# Editing a minibinder against a Sel1 repeat protein

The target is a Sel1 repeat-containing protein from Brucellaceae, possibly a single domain of it: MVQSQSLLQRDKPATQDRILLELGLKYAIGRDCEIDVVEAHKWLNIAAIRGNQKAARMRNQVAATMSKSELAAALRGARDWMNAH

The starting design is a minibinder of 93 residues: MDEERFREQLREVEELIAEGASVPDEEELERFEREVRERVEDEAVRDALILLGALLYESGEGEIPVEEFVERARVLYRRFVRAERRRRGRRRR

Here is the predicted structure of the unmutated complex.
């Protein structure tokens, strides 16, 4: 299995959860984007709900940087995404 | 104001900043975090450095320019300052 093909031929929840974790980390650190704690929390939270313990720890640390309105937005975004997928 | 304090704190731990910008494994991350807690007095600066180090380690980005590390830490620091104002701070003098 090659990494570039894993997106097309993968049905492994653990690898999908790693992609969700990586997306959350991208927004938290600002890799190729501005730091966006709302998007970071959203994706880390989705990964955490799916069982990724690293994502849960990182989500909690990112939350410490967020206002209540930002947290509410992130929670709504995660809910909406999970309902549509 | 807060910028001068941020800069002063980072100057005092310049070698730690270089280490935080290049954290290859969990043992080095834990050492970085421990040294930050021991040597950085400002809580918001401490929190920013610890969060950034953990994020860099978990992201696999392992090595970034020191200037970029400082810039990202500054963004997080400002957020911790705002958050701390909301939750401050029975022990702050």

The site is mostly helical. Binder helix 4 lies against the target's nonpolar L25, A28, I29 and M58, while helix 5 covers target I35, V37, A64 and T65. The target also offers charged side chains, including R31, K54 and E70.

All structures and outcomes here are computed, not measured in an assay. Each candidate is made from the best design so far, the parent, and replaces it only if predicted to bind better.

## R86Q

Binder R86, in helix 5, has no steady contact with the target. Would R86Q hurt the binder's grip?

Yes, it is predicted to weaken binding. The glutamine just grazes target S67, and the contacts do not explain the loss.

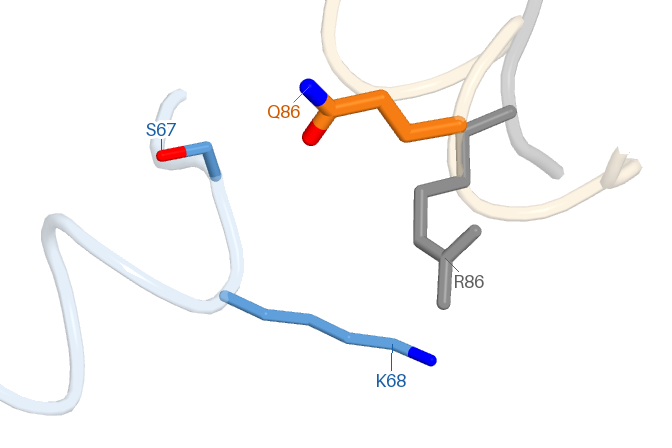
R86Q is shown near target S67 and K68, with the old side chain gray, the new one orange and target residues blue. In every panel, a dashed line is a polar contact in that particular model; a bond that most other predictions lack is treated as absent in the text.

## F80Q

Binder F80, in helix 5, rests against target A64 and T65. Does the F80Q candidate bind more tightly than the parent?

No, predicted binding is weaker. Glutamine only brushes those residues, which suggests that a broad nonpolar ring covers their small side chains better than a flexible amide does.

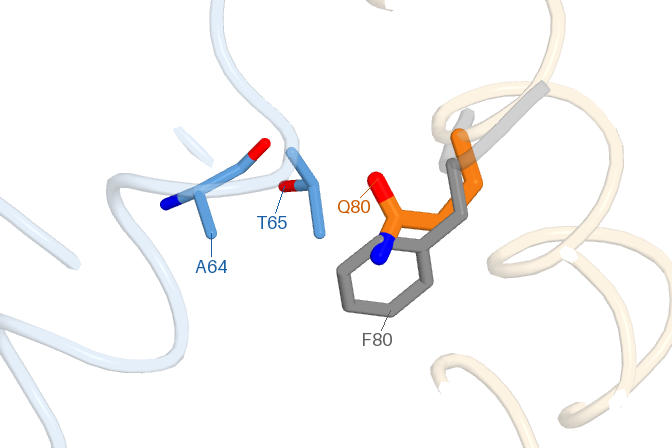
F80Q is shown with target A64 and T65.

## L55M

Binder L55, in helix 4, sits against target A28. Does L55M disrupt the association?

Yes, the modelled association is badly disrupted. Methionine reaches target L25, A28, I29 and M58, while binder A54 loses its contact with target M58. The side chain is still nonpolar, so the likely trouble is shape: a longer reach need not mean a better fit.

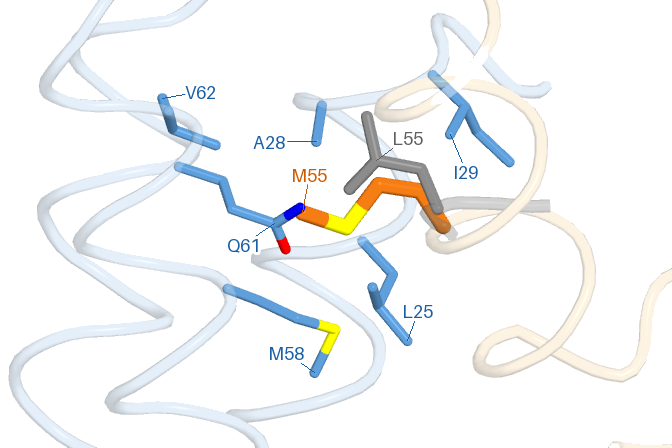
L55M is shown among target L25, A28, I29, M58, Q61 and V62.

## E61N+R86G

Binder E61, in a loop, leans on target R31, while binder R86 has no steady partner. True or false: E61N+R86G makes a weaker binder?

True, it is predicted to be far weaker. Neither new residue holds a target contact. Losing target R31 may matter, and glycine may loosen helix 5, but the effects cannot be separated.

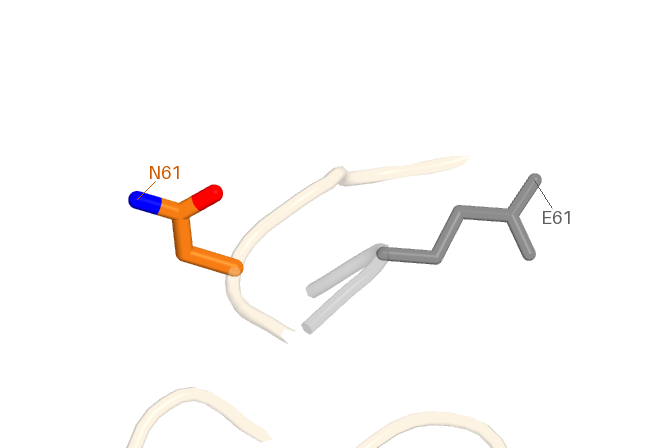
E61N is shown with the old binder laid onto the new pose and no target residue close enough to draw.

## L76Y

Binder L76, in helix 5, touches target I35. Would L76Y hurt the binder's grip?

No, it is predicted to improve it, and this candidate becomes the parent. Tyrosine keeps target I35, extends to V37 and T65, and hydrogen-bonds to the target backbone at A28. The ring probably fills the space better while its hydroxyl anchors it. Elsewhere, binder R72 gains contact with target I35, and binder E61 stops resting against target R31.

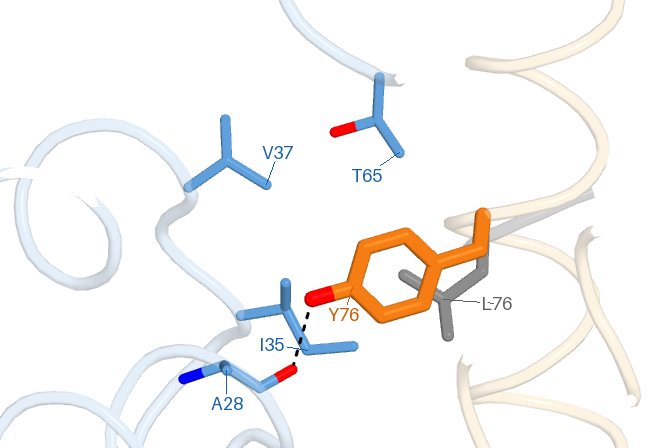
L76Y is shown with target A28, I35, V37 and T65.

## A54E+A83Q

Binder A54, in helix 4, grazes target M58, and binder A83, in helix 5, grazes target A64. Does A54E+A83Q bind more tightly than the parent?

No, computed binding is essentially unchanged. The glutamate hydrogen-bonds to target Q61, while the glutamine meets target T65 and bonds to the backbone of M66. Such bonds may only repay the cost of taking polar groups out of water.

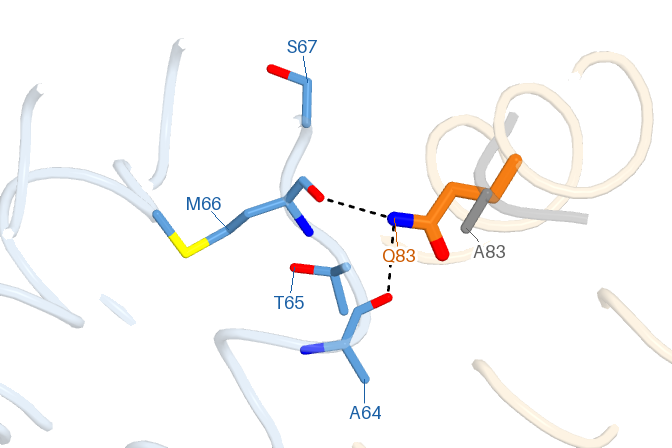
A83Q is shown with target A64, T65, M66 and S67.

## E58M

Binder E58, in helix 4, lies against target L25, K54 and M58 and forms a salt bridge with that lysine. Does E58M disrupt the association?

No, the predicted association is about the same. Methionine gives up the salt bridge but keeps the same neighbors, so a side chain long enough to reach them appears to serve without a charge. The parent retains glutamate.

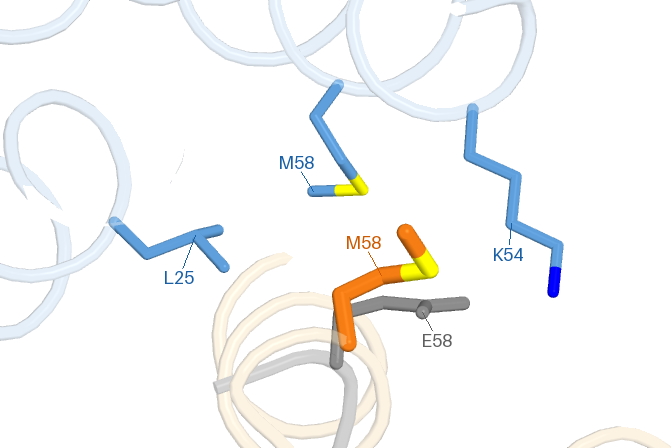
Binder E58M is shown with target L25, K54 and M58.

## L51Y+E58M

In helix 4, binder L51 touches target Q61, and binder E58 meets target L25, K54 and M58. True or false: L51Y+E58M makes a weaker binder?

True, predicted binding falls sharply. The methionine keeps the glutamate's neighbors, and the tyrosine spreads over target M58, Q61 and V62. Since E58M alone is tolerated, the loss points to L51Y, at least in this pairing. Its ring may be too bulky here.

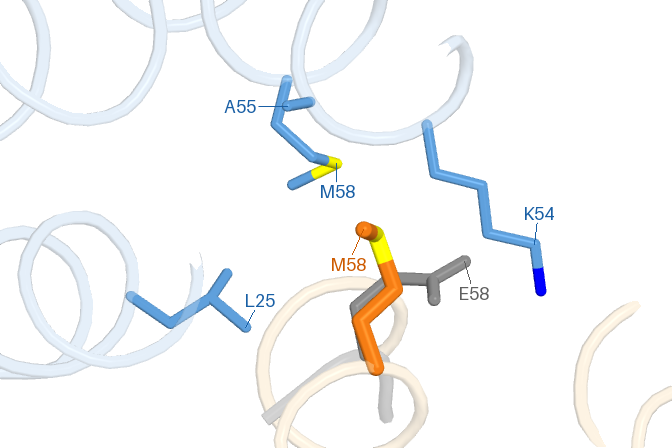
Binder E58M is shown with target L25, K54, A55 and M58.

## E58D+S59P

Binder E58 and S59, adjacent in helix 4, both touch target L25, and the glutamate also reaches target K54 and M58. Would E58D+S59P hurt the binder's grip?

Yes, it is expected to weaken binding greatly. Aspartate holds no steady contact and proline only skims target R18, while binder L55 picks up target L25 and I29. Aspartate may be too short, proline may distort the helix, or both.

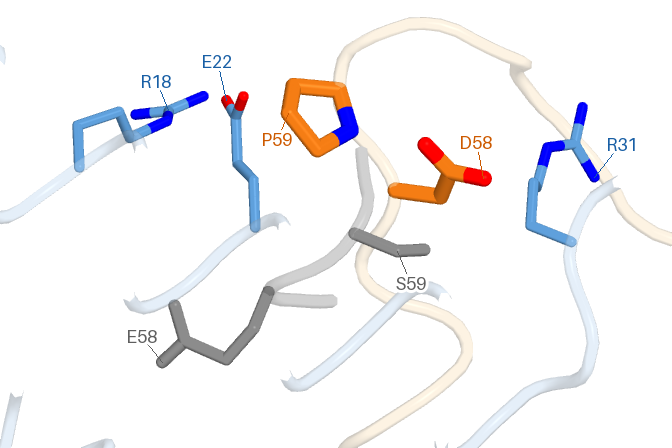
E58D+S59P is shown with target R18, E22 and R31, with the old binder laid onto the new pose.

## Y76R+R79K

Binder Y76 bonds to the target's A28 backbone and covers I35, V37 and T65. Binder R79, a turn along helix 5, touches target V37 and T65, bonds to the T65 backbone and forms a salt bridge with E70. Does Y76R+R79K bind more tightly than the parent?

No, predicted binding is far weaker. The binder cannot be placed reliably, so its new contacts are unknown. Putting a charge where the ring covers nonpolar surface is a plausible cause, though the lysine may contribute.

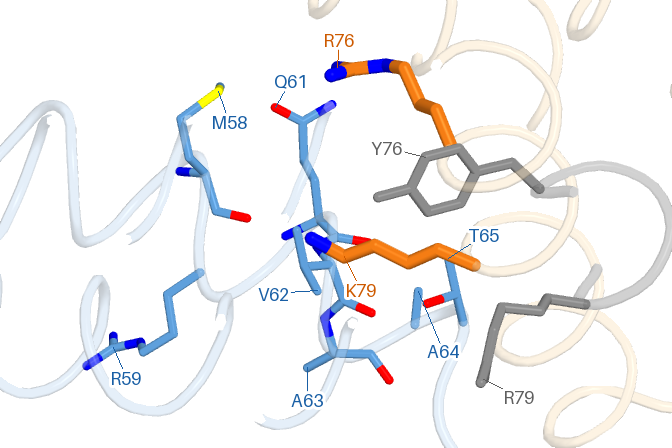
Y76R+R79K is laid onto the earlier design's pose, beside target M58, R59, Q61, V62, A63, A64 and T65.

## V75I+R86Q

Binder V75, in helix 5, touches target I35. In this parent, binder R86 bonds to the target's M66 backbone and rests on S67. Does V75I+R86Q disrupt the association?

No, the modelled association is essentially unaffected. Isoleucine keeps target I35, and glutamine has no steady contact. R86Q alone is unfavorable in the starting design, so either the changed parent or V75I may account for the difference.

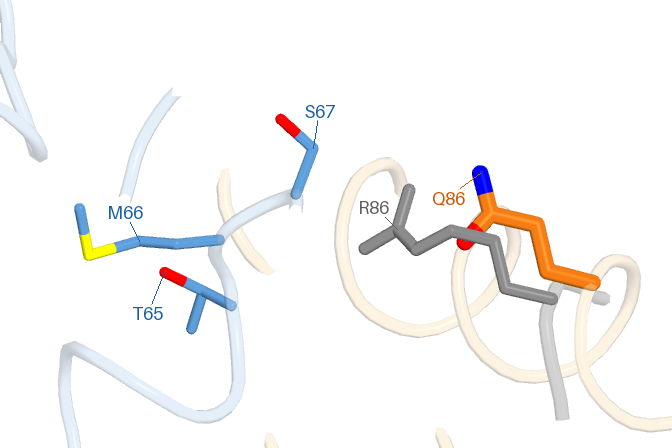
R86Q is shown with target T65, M66 and S67.

## L55V+Y76F

Binder L55 now touches target A28 and M58, while binder Y76 bonds to the target's A28 backbone and covers I35, V37 and T65. True or false: L55V+Y76F makes a weaker binder?

True, it is computed to be much weaker. Valine meets target L25 and I29 instead, and phenylalanine, lacking the bonding hydroxyl, moves to target A28 and I29. Binder R72 loses target I35, and binder E61 settles against target R31. Either edit could be spoiling the fit around target A28.

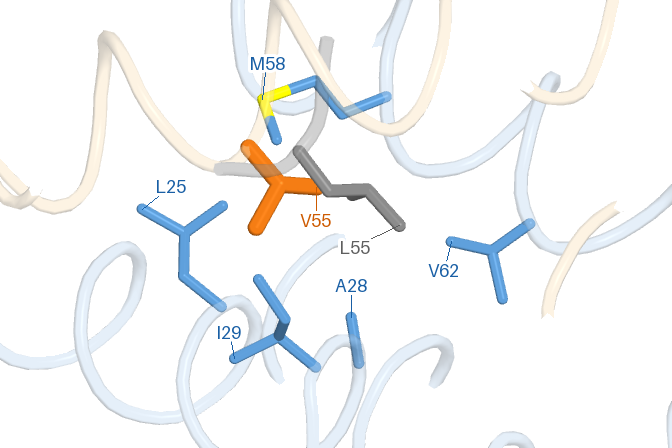
L55V is shown with target L25, A28, I29, M58 and V62.

## R86V

Binder R86 reaches the target's M66 backbone and S67. Would R86V hurt the binder's grip?

No, predicted binding holds steady. Valine makes no lasting target contact, which suggests that the arginine's contacts add little in this parent.

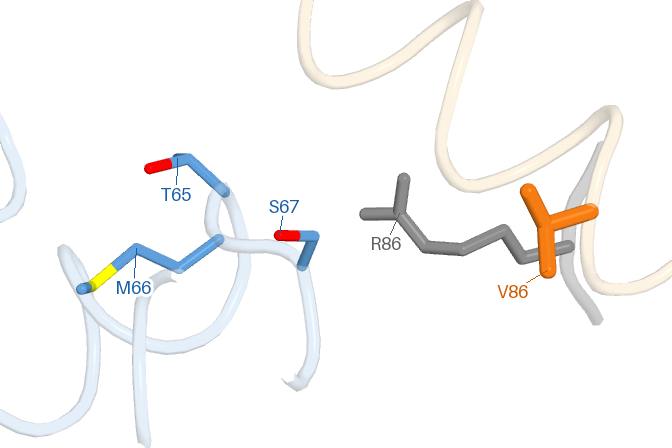
R86V is shown with target T65, M66 and S67.

## L55E+F80H

Binder L55 lies against target A28 and M58, and binder F80 against target A64 and T65. Does L55E+F80H bind more tightly than the parent?

No, modelled binding is far weaker, and the pose shifts. Glutamate meets target L25 and I29 and forms a salt bridge with R31, while histidine keeps only target T65.

Binder L51, L56 and E58 lose target Q61, I29 and M58, respectively, as binder D47, I50 and E58 find target Q61, M58 and L21. Making both nonpolar residues more polar probably unseats the binder, and the new salt bridge does not compensate.

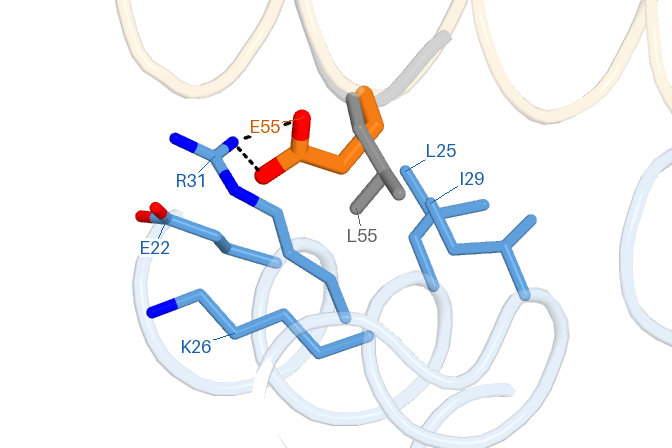
L55E is shown with target E22, L25, K26, I29 and R31, with the old binder laid onto the new pose.

## R79M

Binder R79 lies along target V37 and T65, bonding to the T65 backbone and pairing with E70. Does R79M disrupt the association?

No, the association is predicted to change little. Methionine loses the polar interactions but still covers target V37 and T65. The arginine's hydrocarbon stem may be doing much of its work.

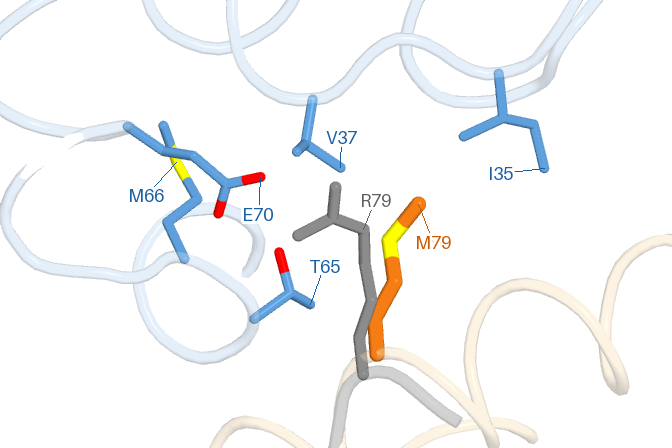
R79M is shown with target I35, V37, T65, M66 and E70.

## A83M

Binder A83 makes only glancing contact with target A64. True or false: A83M makes a weaker binder?

False, its predicted binding hardly shifts. Methionine reaches target T65, M66 and S67, and binder E61 leans on target R31 again. As with glutamine here, covering more of this edge of the site seems to earn little.

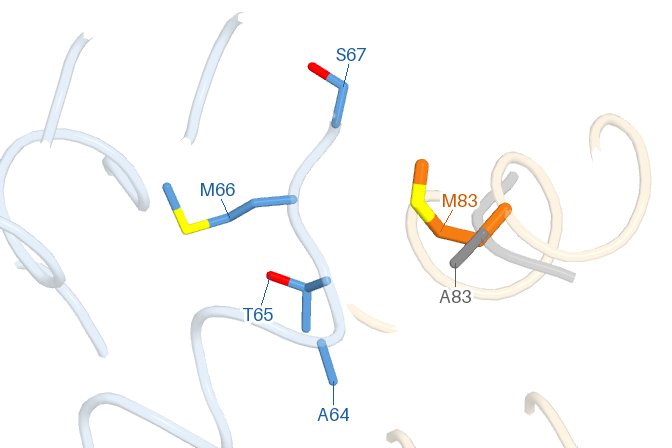
A83M is shown with target A64, T65, M66 and S67.

## L56F+R79Q

Binder L56, in helix 4, touches target I29, and binder R79 engages target V37, T65 and E70. Would L56F+R79Q hurt the binder's grip?

Yes, it is predicted to weaken binding. Phenylalanine still meets target I29, but glutamine only rests on target T65. It loses target V37, which the tolerated methionine keeps. That may be the cost, although the larger ring at binder position 56 could also be responsible.

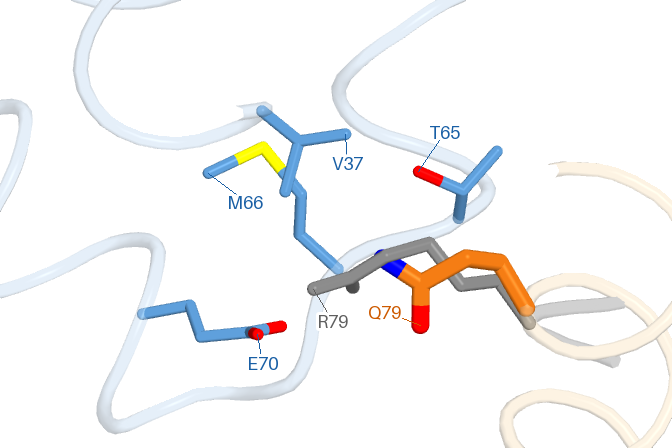
R79Q is shown with target V37, T65, M66 and E70.

## P24R+E61L

Binder P24 sits in a loop without steady target contact. In this parent, binder E61 touches target I29 and forms a salt bridge with R31. Does P24R+E61L bind more tightly than the parent?

Yes, it is predicted to bind more tightly, and both edits are kept. Leucine lies against target I29 and R31, while the new arginine finds no steady partner. Binder R72 gains a hydrogen bond to the target's G30 backbone, and binder S59 loses target L25.

Leucine plausibly suits target I29 and the nonpolar stem of R31, but an indirect effect of P24R cannot be excluded.

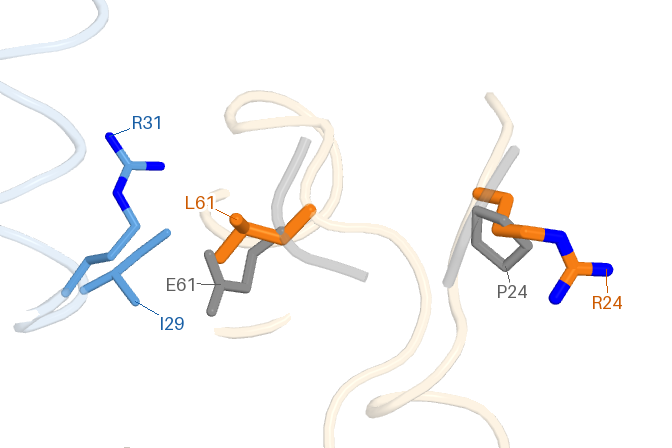
P24R+E61L is shown with target I29 and R31.

## P24R+E61L+L76Y

The best design overall carries these three edits. Its interface is confidently modelled, and it is predicted to bind far better than the starting design.

Its sequence is: MDEERFREQLREVEELIAEGASVRDEEELERFEREVRERVEDEAVRDALILLGALLYESGLGEIPVEEFVERARVYYRRFVRAERRRRGRRRR

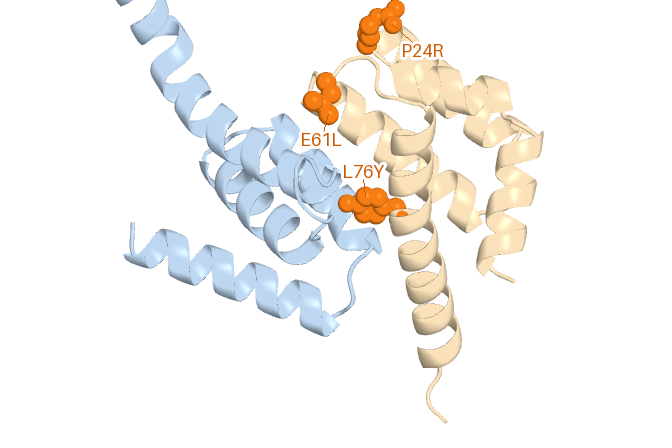
The whole final complex is shown with the target pale blue, the binder pale orange and the side chains of P24R+E61L+L76Y as orange spheres.

## What this target wants from a binder

On helix 5, the predictions favor tyrosine at binder position 76, covering target I35, V37 and T65 and bonding to the A28 backbone. This is the only gain traced to a single edit. They also favor phenylalanine at binder position 80, over target A64 and T65, and a long side chain at binder position 79, arginine or methionine, that reaches target V37. Binder V75 and R72 meet target I35, with the arginine also bonding to the target backbone at I29 and G30.

On helix 4, they favor leucine at binder positions 51 and 55, and glutamate or methionine at 58 to reach target L25, K54 and M58. The glutamate's salt bridge, made with target R57 in the final design, looks dispensable where it is tested. In the following loop, they favor binder L61 against target I29 and R31, though only tested together with P24R.

The predictions argue against reshaping binder L55, since every candidate that changes it fares far worse, and against tyrosine at binder position 51 or glutamine at 80. Paired edits also counsel caution about shortening binder residue 58, putting proline or glycine into the helices, or replacing binder Y76. Extra contacts from binder positions 54 and 83 bring no clear predicted gain. Overall, the predictions favor closely fitted nonpolar side chains, supported by hydrogen bonds to the target's backbone.